User: The target is a MoaD/ThiS family protein from a Chloroflexota bacterium: MARVTLYGGLRRLGRASGQEAPGATVRVVLNTLCATNVELARALLDGNGDLRPHVRVLVNGRDIELMRRLDTPLDESDQVAIFPPIAGGGQQYGRGMK

The starting design is an 80-residue minibinder: SPDDEGLSPGEKKRNRKIAKKILKRNLKIAKRRARKKMGGKRARAAYASLKKQFEEIVEEHGSNPAKVELFMTTLIAAMI

Folding the sequences together gives this model.
């Protein structure tokens, strides 16, 4: 199981200091987290299960856009960090939520 | 915390001081980049959001300055 930490406004939708989620890839881990958390699912994923624009996912500090994106492999030693879109860069995460 | 493994209390304290210096330096860079990429009010909002995330990174990973640096530089590079 990989450890997942949420940042910024996402912290209010899940556990801020990290939680373990099973999955061999980023996609499976995200789907596991979102399966029981509809607010988190709306913040992170579109209707096709792809990441919403400007959500950043880092594996051990490296952006998955520089890896295999959602197919990036994970093991139990990996740390996944999820950041919301940055305000002022177009679509804002918090504006549509409340 | 995995970041604390193999570290003495003194090393953790020293590393957190280093991480705070990294924070100050990267906040200056982030502010400058936000201003370059965006107009006034939007740049201030983006910087405020990013500053909060950087502070959270130090809170979570402050005993590992290399990880703190990598997270912050990655986020700065990803700013649109």
């Amino acid at each position: 199981m990989a450890r997942v930490t949420l940042y910024g406004g996402l912290r209010r939708l899940g556990r801020a200091s990290g939680q373990e989620a099973p999955g061999a890839t980023v996609r499976v881990v995200l789907n596991t987290l979102c399966a029981t958390n509809v607010e988190l699912a709306r913040a992170l994923l579109d209707g096709n299960g792809d990441l919403r624009p400007h959500v950043r996912v880092l594996v051990n500090g490296r952006d998955i856009e520089l890896m295999r994106r959602l197919d990036t492999p994970l093991d139990e030693s990996d740390q996944v960090a999820i950041f919301p879109p940055i305000a002022g860069g177009g679509q804002q995460y918090g504006r549509g939520m409340k | 915390s995995p970041d604390d493994e193999g570290l003495s209390p003194g090393e953790k304290k020293r590393n957190r001081k280093i991480a705070k210096k990294i924070l100050k330096r990267n906040l200056k860079i982030a502010k400058r980049r936000a201003r370059k990429k965006m107009g006034g009010k939007r740049a201030r909002a983006a910087y405020a959001s990013l500053k909060k995330q950087f502070e959270e990174i130090v809170e979570e990973h402050g005993s590992n300055p290399a990880k703190v640096e990598l997270f912050m530089t990655t986020l700065i590079a990803a700013m649109i």

How does it sit on the target?

Model: The binder's second helix lies against target Y7, G8, R11, F83 and I86. Its third helix crosses the target's strands at R56, L58, A81 and F83 and touches the loop at G61. All structures and binding outcomes here are computed predictions, not measurements.

User: If we make E56→D in the binder, do we lose affinity?

Model: Yes, predicted affinity falls. E56 rests against target Y7 and R11, forms a salt bridge with R11 and hydrogen-bonds to the G8 backbone. The variant has no reliable placement. Aspartate keeps the charge but is one carbon shorter, so reach probably matters.

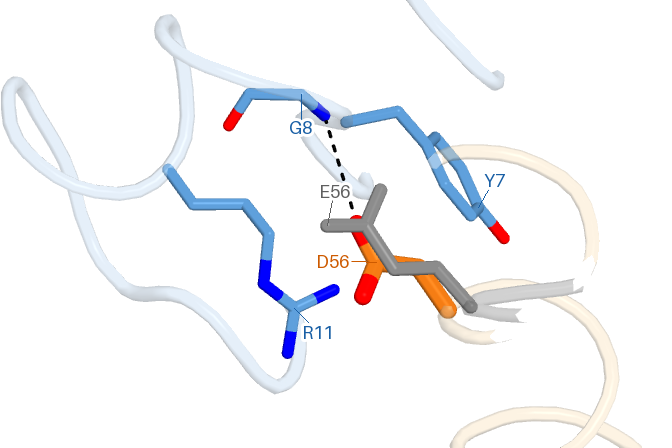
E56→D, with the old side chain gray, the new one orange, and target Y7, G8 and R11 blue. Throughout, dashed lines are the polar contacts of just the one model drawn; the text goes by what most predictions agree on, which may be fewer bonds.

User: A45→V would impair recognition of the target. True?

Model: Not true; predicted recognition stays steady. Alanine grazes target A87 and valine settles against it, with no evident benefit. The baseline, our best design so far, remains the starting sequence.

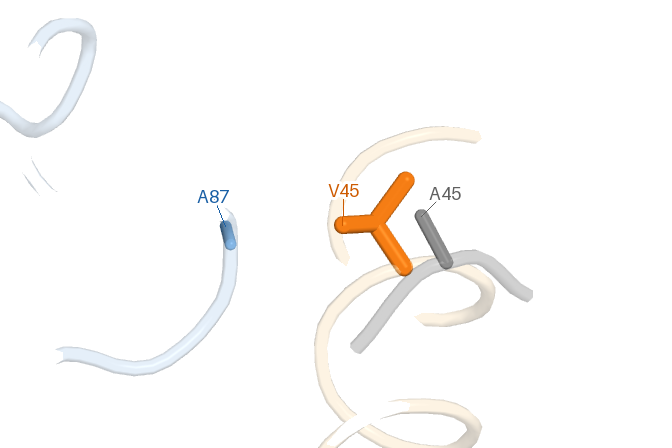
A45→V beside target A87.

User: Does E60→A cost us anything in binding?

Model: Yes, modelled binding weakens. E60 lies against target T5 and Y7 and pairs with R11, while the variant cannot be placed with confidence. Alanine removes both reach and charge, and either could matter.

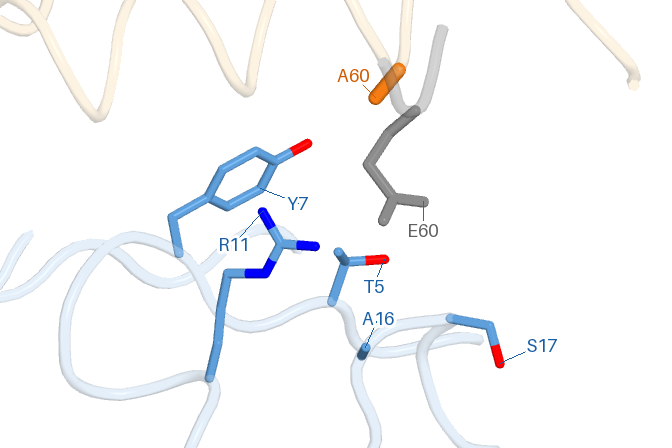
E60→A near target T5, Y7 and R11.

User: If we make E59→D, does affinity drop?

Model: No, predicted affinity is kept. Binder positions 59 and 60 both lose their salt bridges to target R11, which suggests those pairings are dispensable here. The baseline keeps E59.

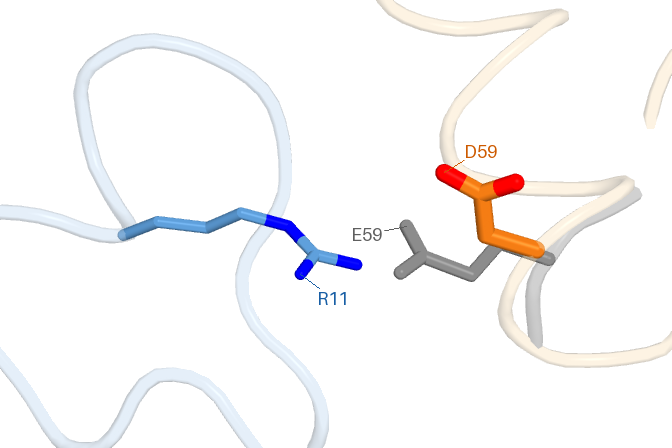
E59→D beside target R11.

User: E56→R would impair recognition. True?

Model: True, and the predicted loss is large. Where glutamate pairs with target R11, arginine would bring two positive charges together. That repulsion, along with the extra bulk, may explain why no dependable binding arrangement emerges.

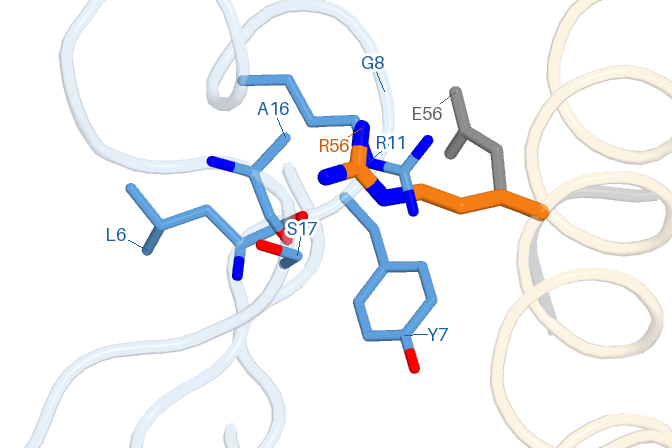
E56→R laid onto the baseline's pose, near target Y7, G8 and R11.

User: Does L75→T cost us any binding?

Model: Yes, binding is expected to weaken. Leucine presses against target F83, whereas the variant's placement is uncertain. A smaller, polar side chain probably suits that aromatic surface poorly.

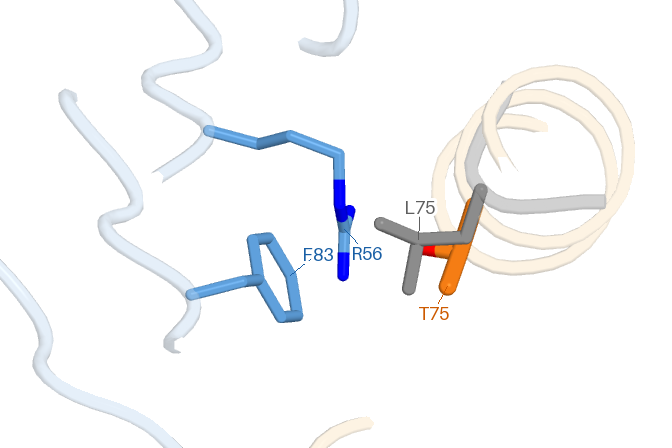
L75→T near target R56 and F83.

User: With I80→V, do we lose affinity?

Model: No, computed affinity is kept. The binder's last residue touches target H54 either way, so isoleucine's extra carbon seems unimportant. The baseline stays as it is.

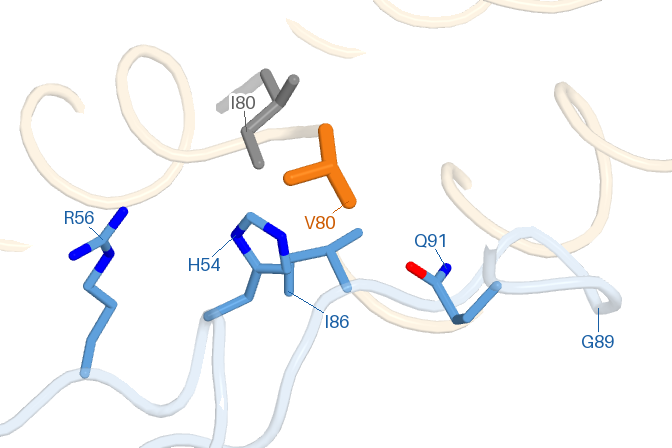
I80→V near target H54, R56 and I86.

User: E60→D would impair recognition. Is that so?

Model: No, predicted recognition stays steady. Aspartate leaves target T5 but still meets Y7 and R11, adding a hydrogen bond to Y7. Elsewhere, binder K52 gains contact with target G8, while binder E59 loses its salt bridge and T74 its hydrogen bond. Either acid seems to serve where alanine does not. The baseline keeps E60.

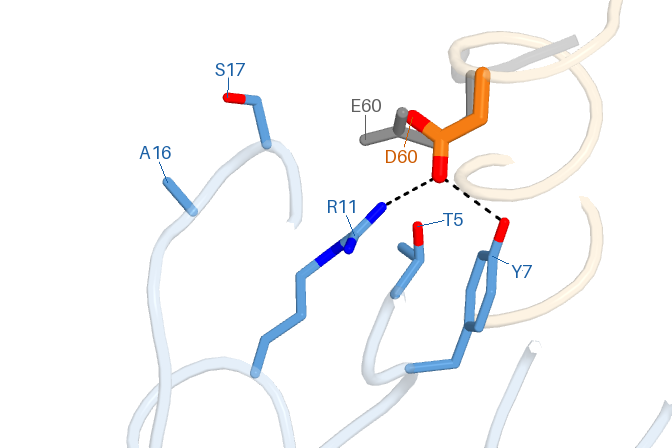
E60→D near target T5, Y7 and R11.

User: Does F71→Y cost us anything in binding?

Model: No, it gains predicted binding and joins the baseline. Both rings lie against target G61 and A81, so the local contacts don't explain the gain. Binder R42 acquires a hydrogen bond to the target's G88 backbone, which may contribute.

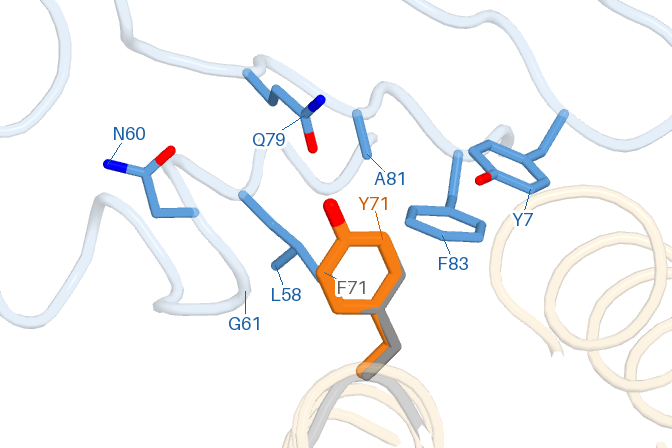
F71→Y near target G61, Q79 and A81.

User: If we make L75→V, do we lose affinity?

Model: No, modelled affinity is kept. Valine preserves the contact with target F83, though hydrogen bonds from binder H61 to target Y7 and binder A78 to target R56 disappear. Valine is shaped much like threonine, so polarity is the likelier problem with L75→T. The baseline retains leucine.

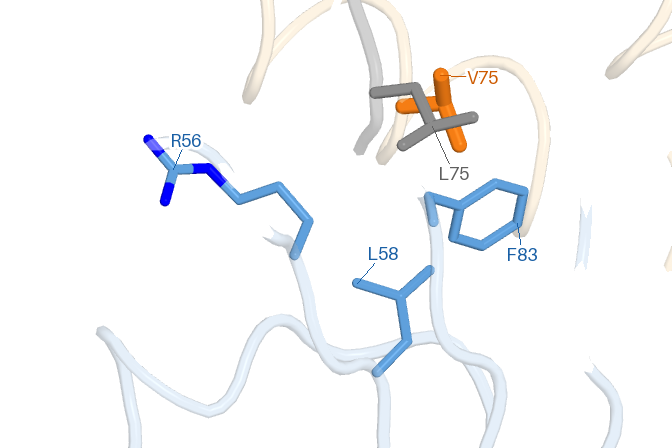
L75→V near target R56, L58 and F83.

User: Y71→V would impair recognition. True?

Model: True, predicted recognition is impaired. Valine touches target L58 and F83 in place of G61 and A81. Both aromatic residues reach the latter pair, suggesting that this position benefits from a ring's length. Y71 stays.

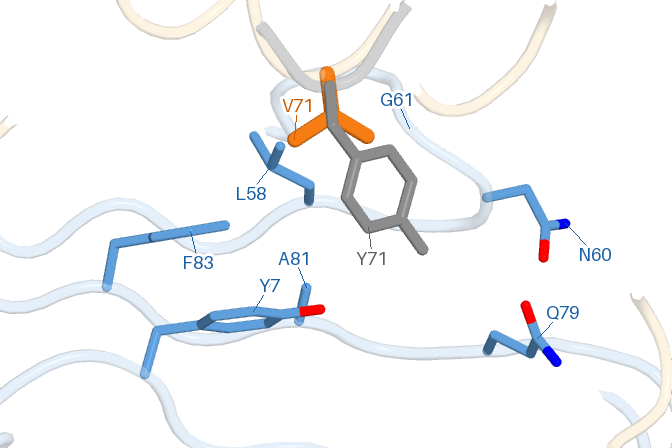
Y71→V among target L58, G61, A81 and F83.

User: Is there a binding cost to M79→Y?

Model: No, computed binding improves, and the swap enters the baseline. Methionine has no lasting contact, but tyrosine fits against target R56 and I86 and hydrogen-bonds to the backbones of H54 and P84. Binder S49 also engages target I86 and A87. A ring with a polar tip seems well suited to this mix of side chains and exposed backbone.

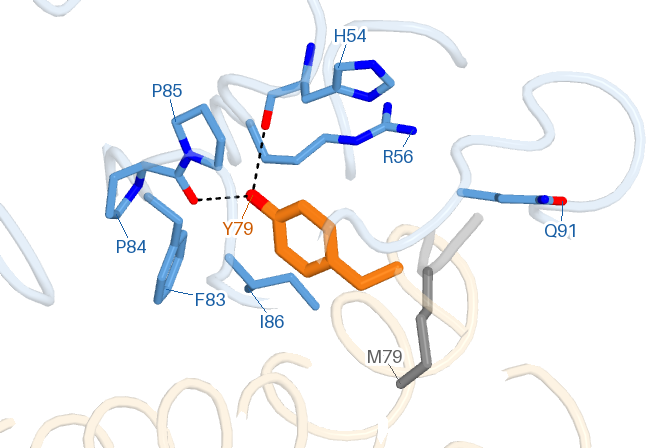
M79→Y among target H54, R56, P84 and I86.

User: If we make A46→R, do we lose affinity?

Model: Yes, predicted affinity falls. Alanine only brushes the target loop from I86 to G88, while arginine leans on it and hydrogen-bonds to its backbone. Binder Y71 picks up target A81, but binder E60 loses target Y7 and R11. The bulky side chain may shift the binder enough to outweigh its new bonds.

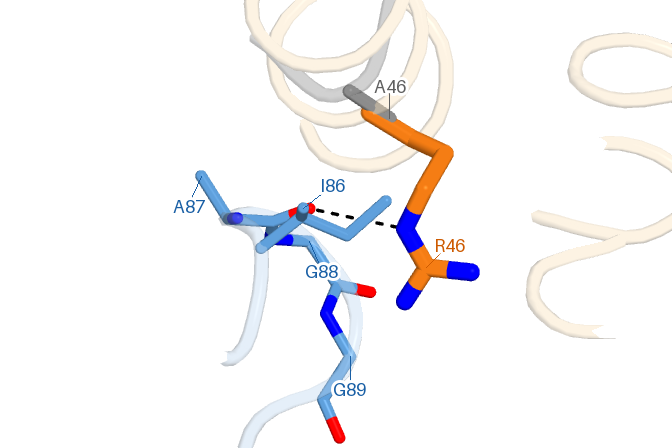
A46→R beside target I86, A87 and G88.

User: L70→S would impair recognition. True?

Model: True, modelled recognition suffers. Leucine covers target G61, whereas serine hydrogen-bonds to its backbone. Again binder Y71 gains target A81, and binder E60 parts from target Y7 and R11. The new bond probably cannot replace the nonpolar cover, since water competes for such bonds.

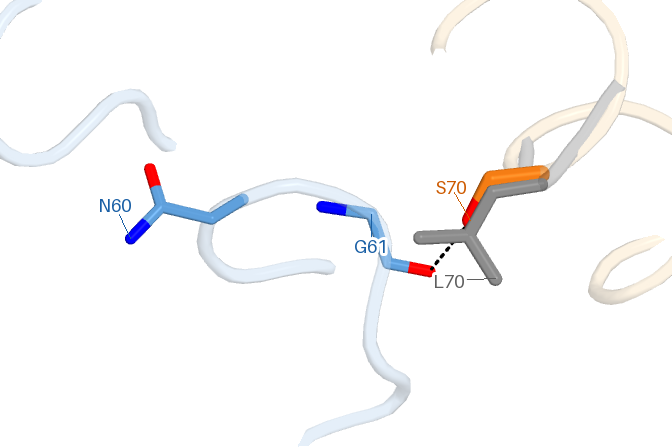
L70→S beside target N60 and G61.

User: Does P2→V cost us any binding?

Model: No cost; predicted binding holds. Either residue, in a loop near the binder's start, merely skims target Q79, leaving little to gain or lose. The baseline keeps proline.

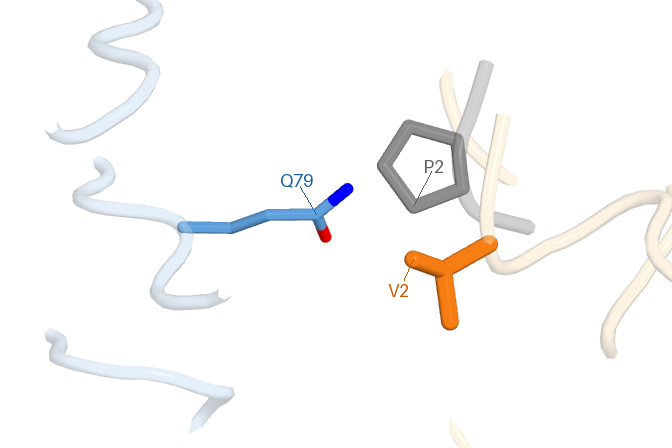
P2→V near target Q79.

User: With Q53→V, does affinity fall?

Model: No, affinity is expected to hold. Valine meets target F83 as glutamine does, so the amide appears unnecessary. Binder E60 slips off target Y7 without evident cost. The swap is not carried forward.

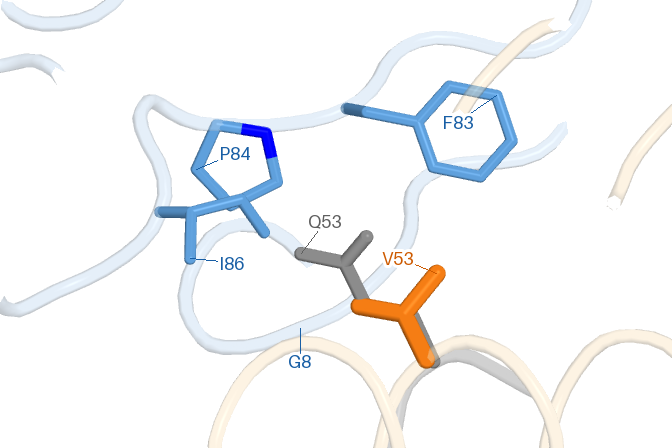
Q53→V near target G8, F83, P84 and I86.

User: E56→Y would impair recognition. True?

Model: True, predicted recognition is severely impaired, and the variant finds no convincing fit. Tyrosine cannot replace glutamate's salt bridge to target R11, and its ring may crowd target Y7 and G8. Together with the aspartate and arginine variants, this suggests that both charge and length matter.

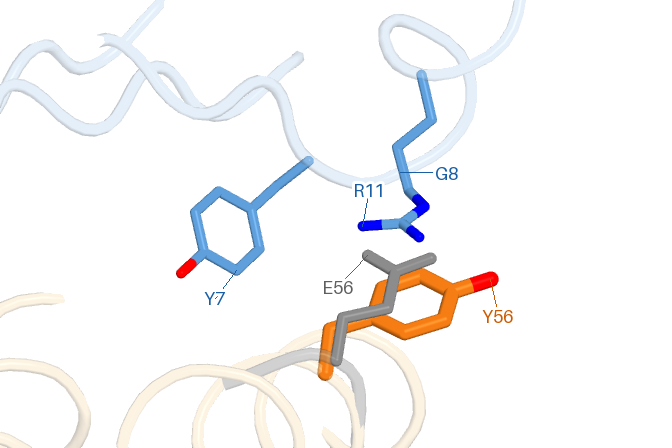
E56→Y near target Y7, G8 and R11.

User: Does Q53→F cost us anything in binding?

Model: No, it brings a large predicted gain and joins the baseline. Glutamine touches only target F83, while phenylalanine also reaches G8, P84 and I86. Binder K52 gains target G8, and binder Y79 gains target F83 while losing its bond to H54. The ring probably fills a nonpolar hollow that neither glutamine nor valine can fill.

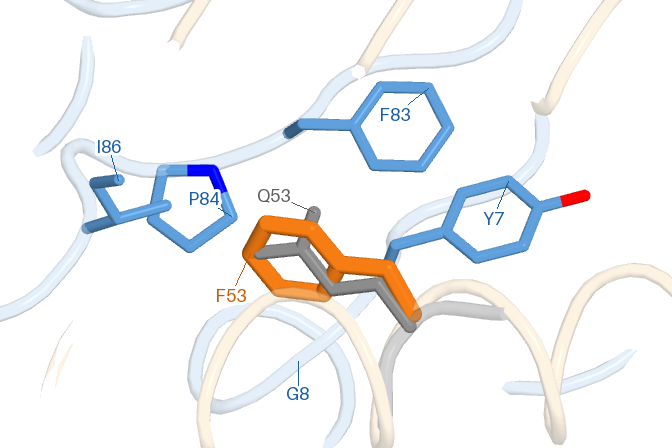
Q53→F among target G8, F83, P84 and I86.

User: Which design comes out best overall?

Model: The one carrying F71→Y, M79→Y and Q53→F, which is predicted to bind far better than the start and has a confidently modelled interface.

Its sequence is: SPDDEGLSPGEKKRNRKIAKKILKRNLKIAKRRARKKMGGKRARAAYASLKKFFEEIVEEHGSNPAKVELYMTTLIAAYI

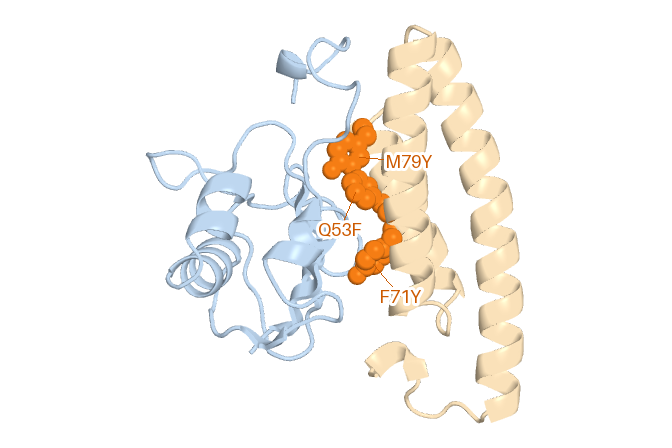
The final complex, with the target pale blue, the binder pale orange and the side chains that differ from the start as orange spheres.

User: What does this target want from a binder?

Model: The predictions favor acidic side chains facing target Y7 and R11. Binder position 56 does best with glutamate, position 60 accepts either acid, and the salt bridge from position 59 appears optional.

They also favor broad nonpolar cover around target F83 and I86: phenylalanine at binder position 53, leucine or valine at 75, and tyrosine at 79, which also bonds to the target's backbone. Over target G61, they favor leucine at binder position 70 and tyrosine at 71. Binder positions 2, 45 and 80 tolerate valine without benefit.

On the binder, the predictions argue against a shorter, positive or aromatic residue at 56, alanine at 60, small polar residues at 70 or 75, valine at 71 and arginine at 46.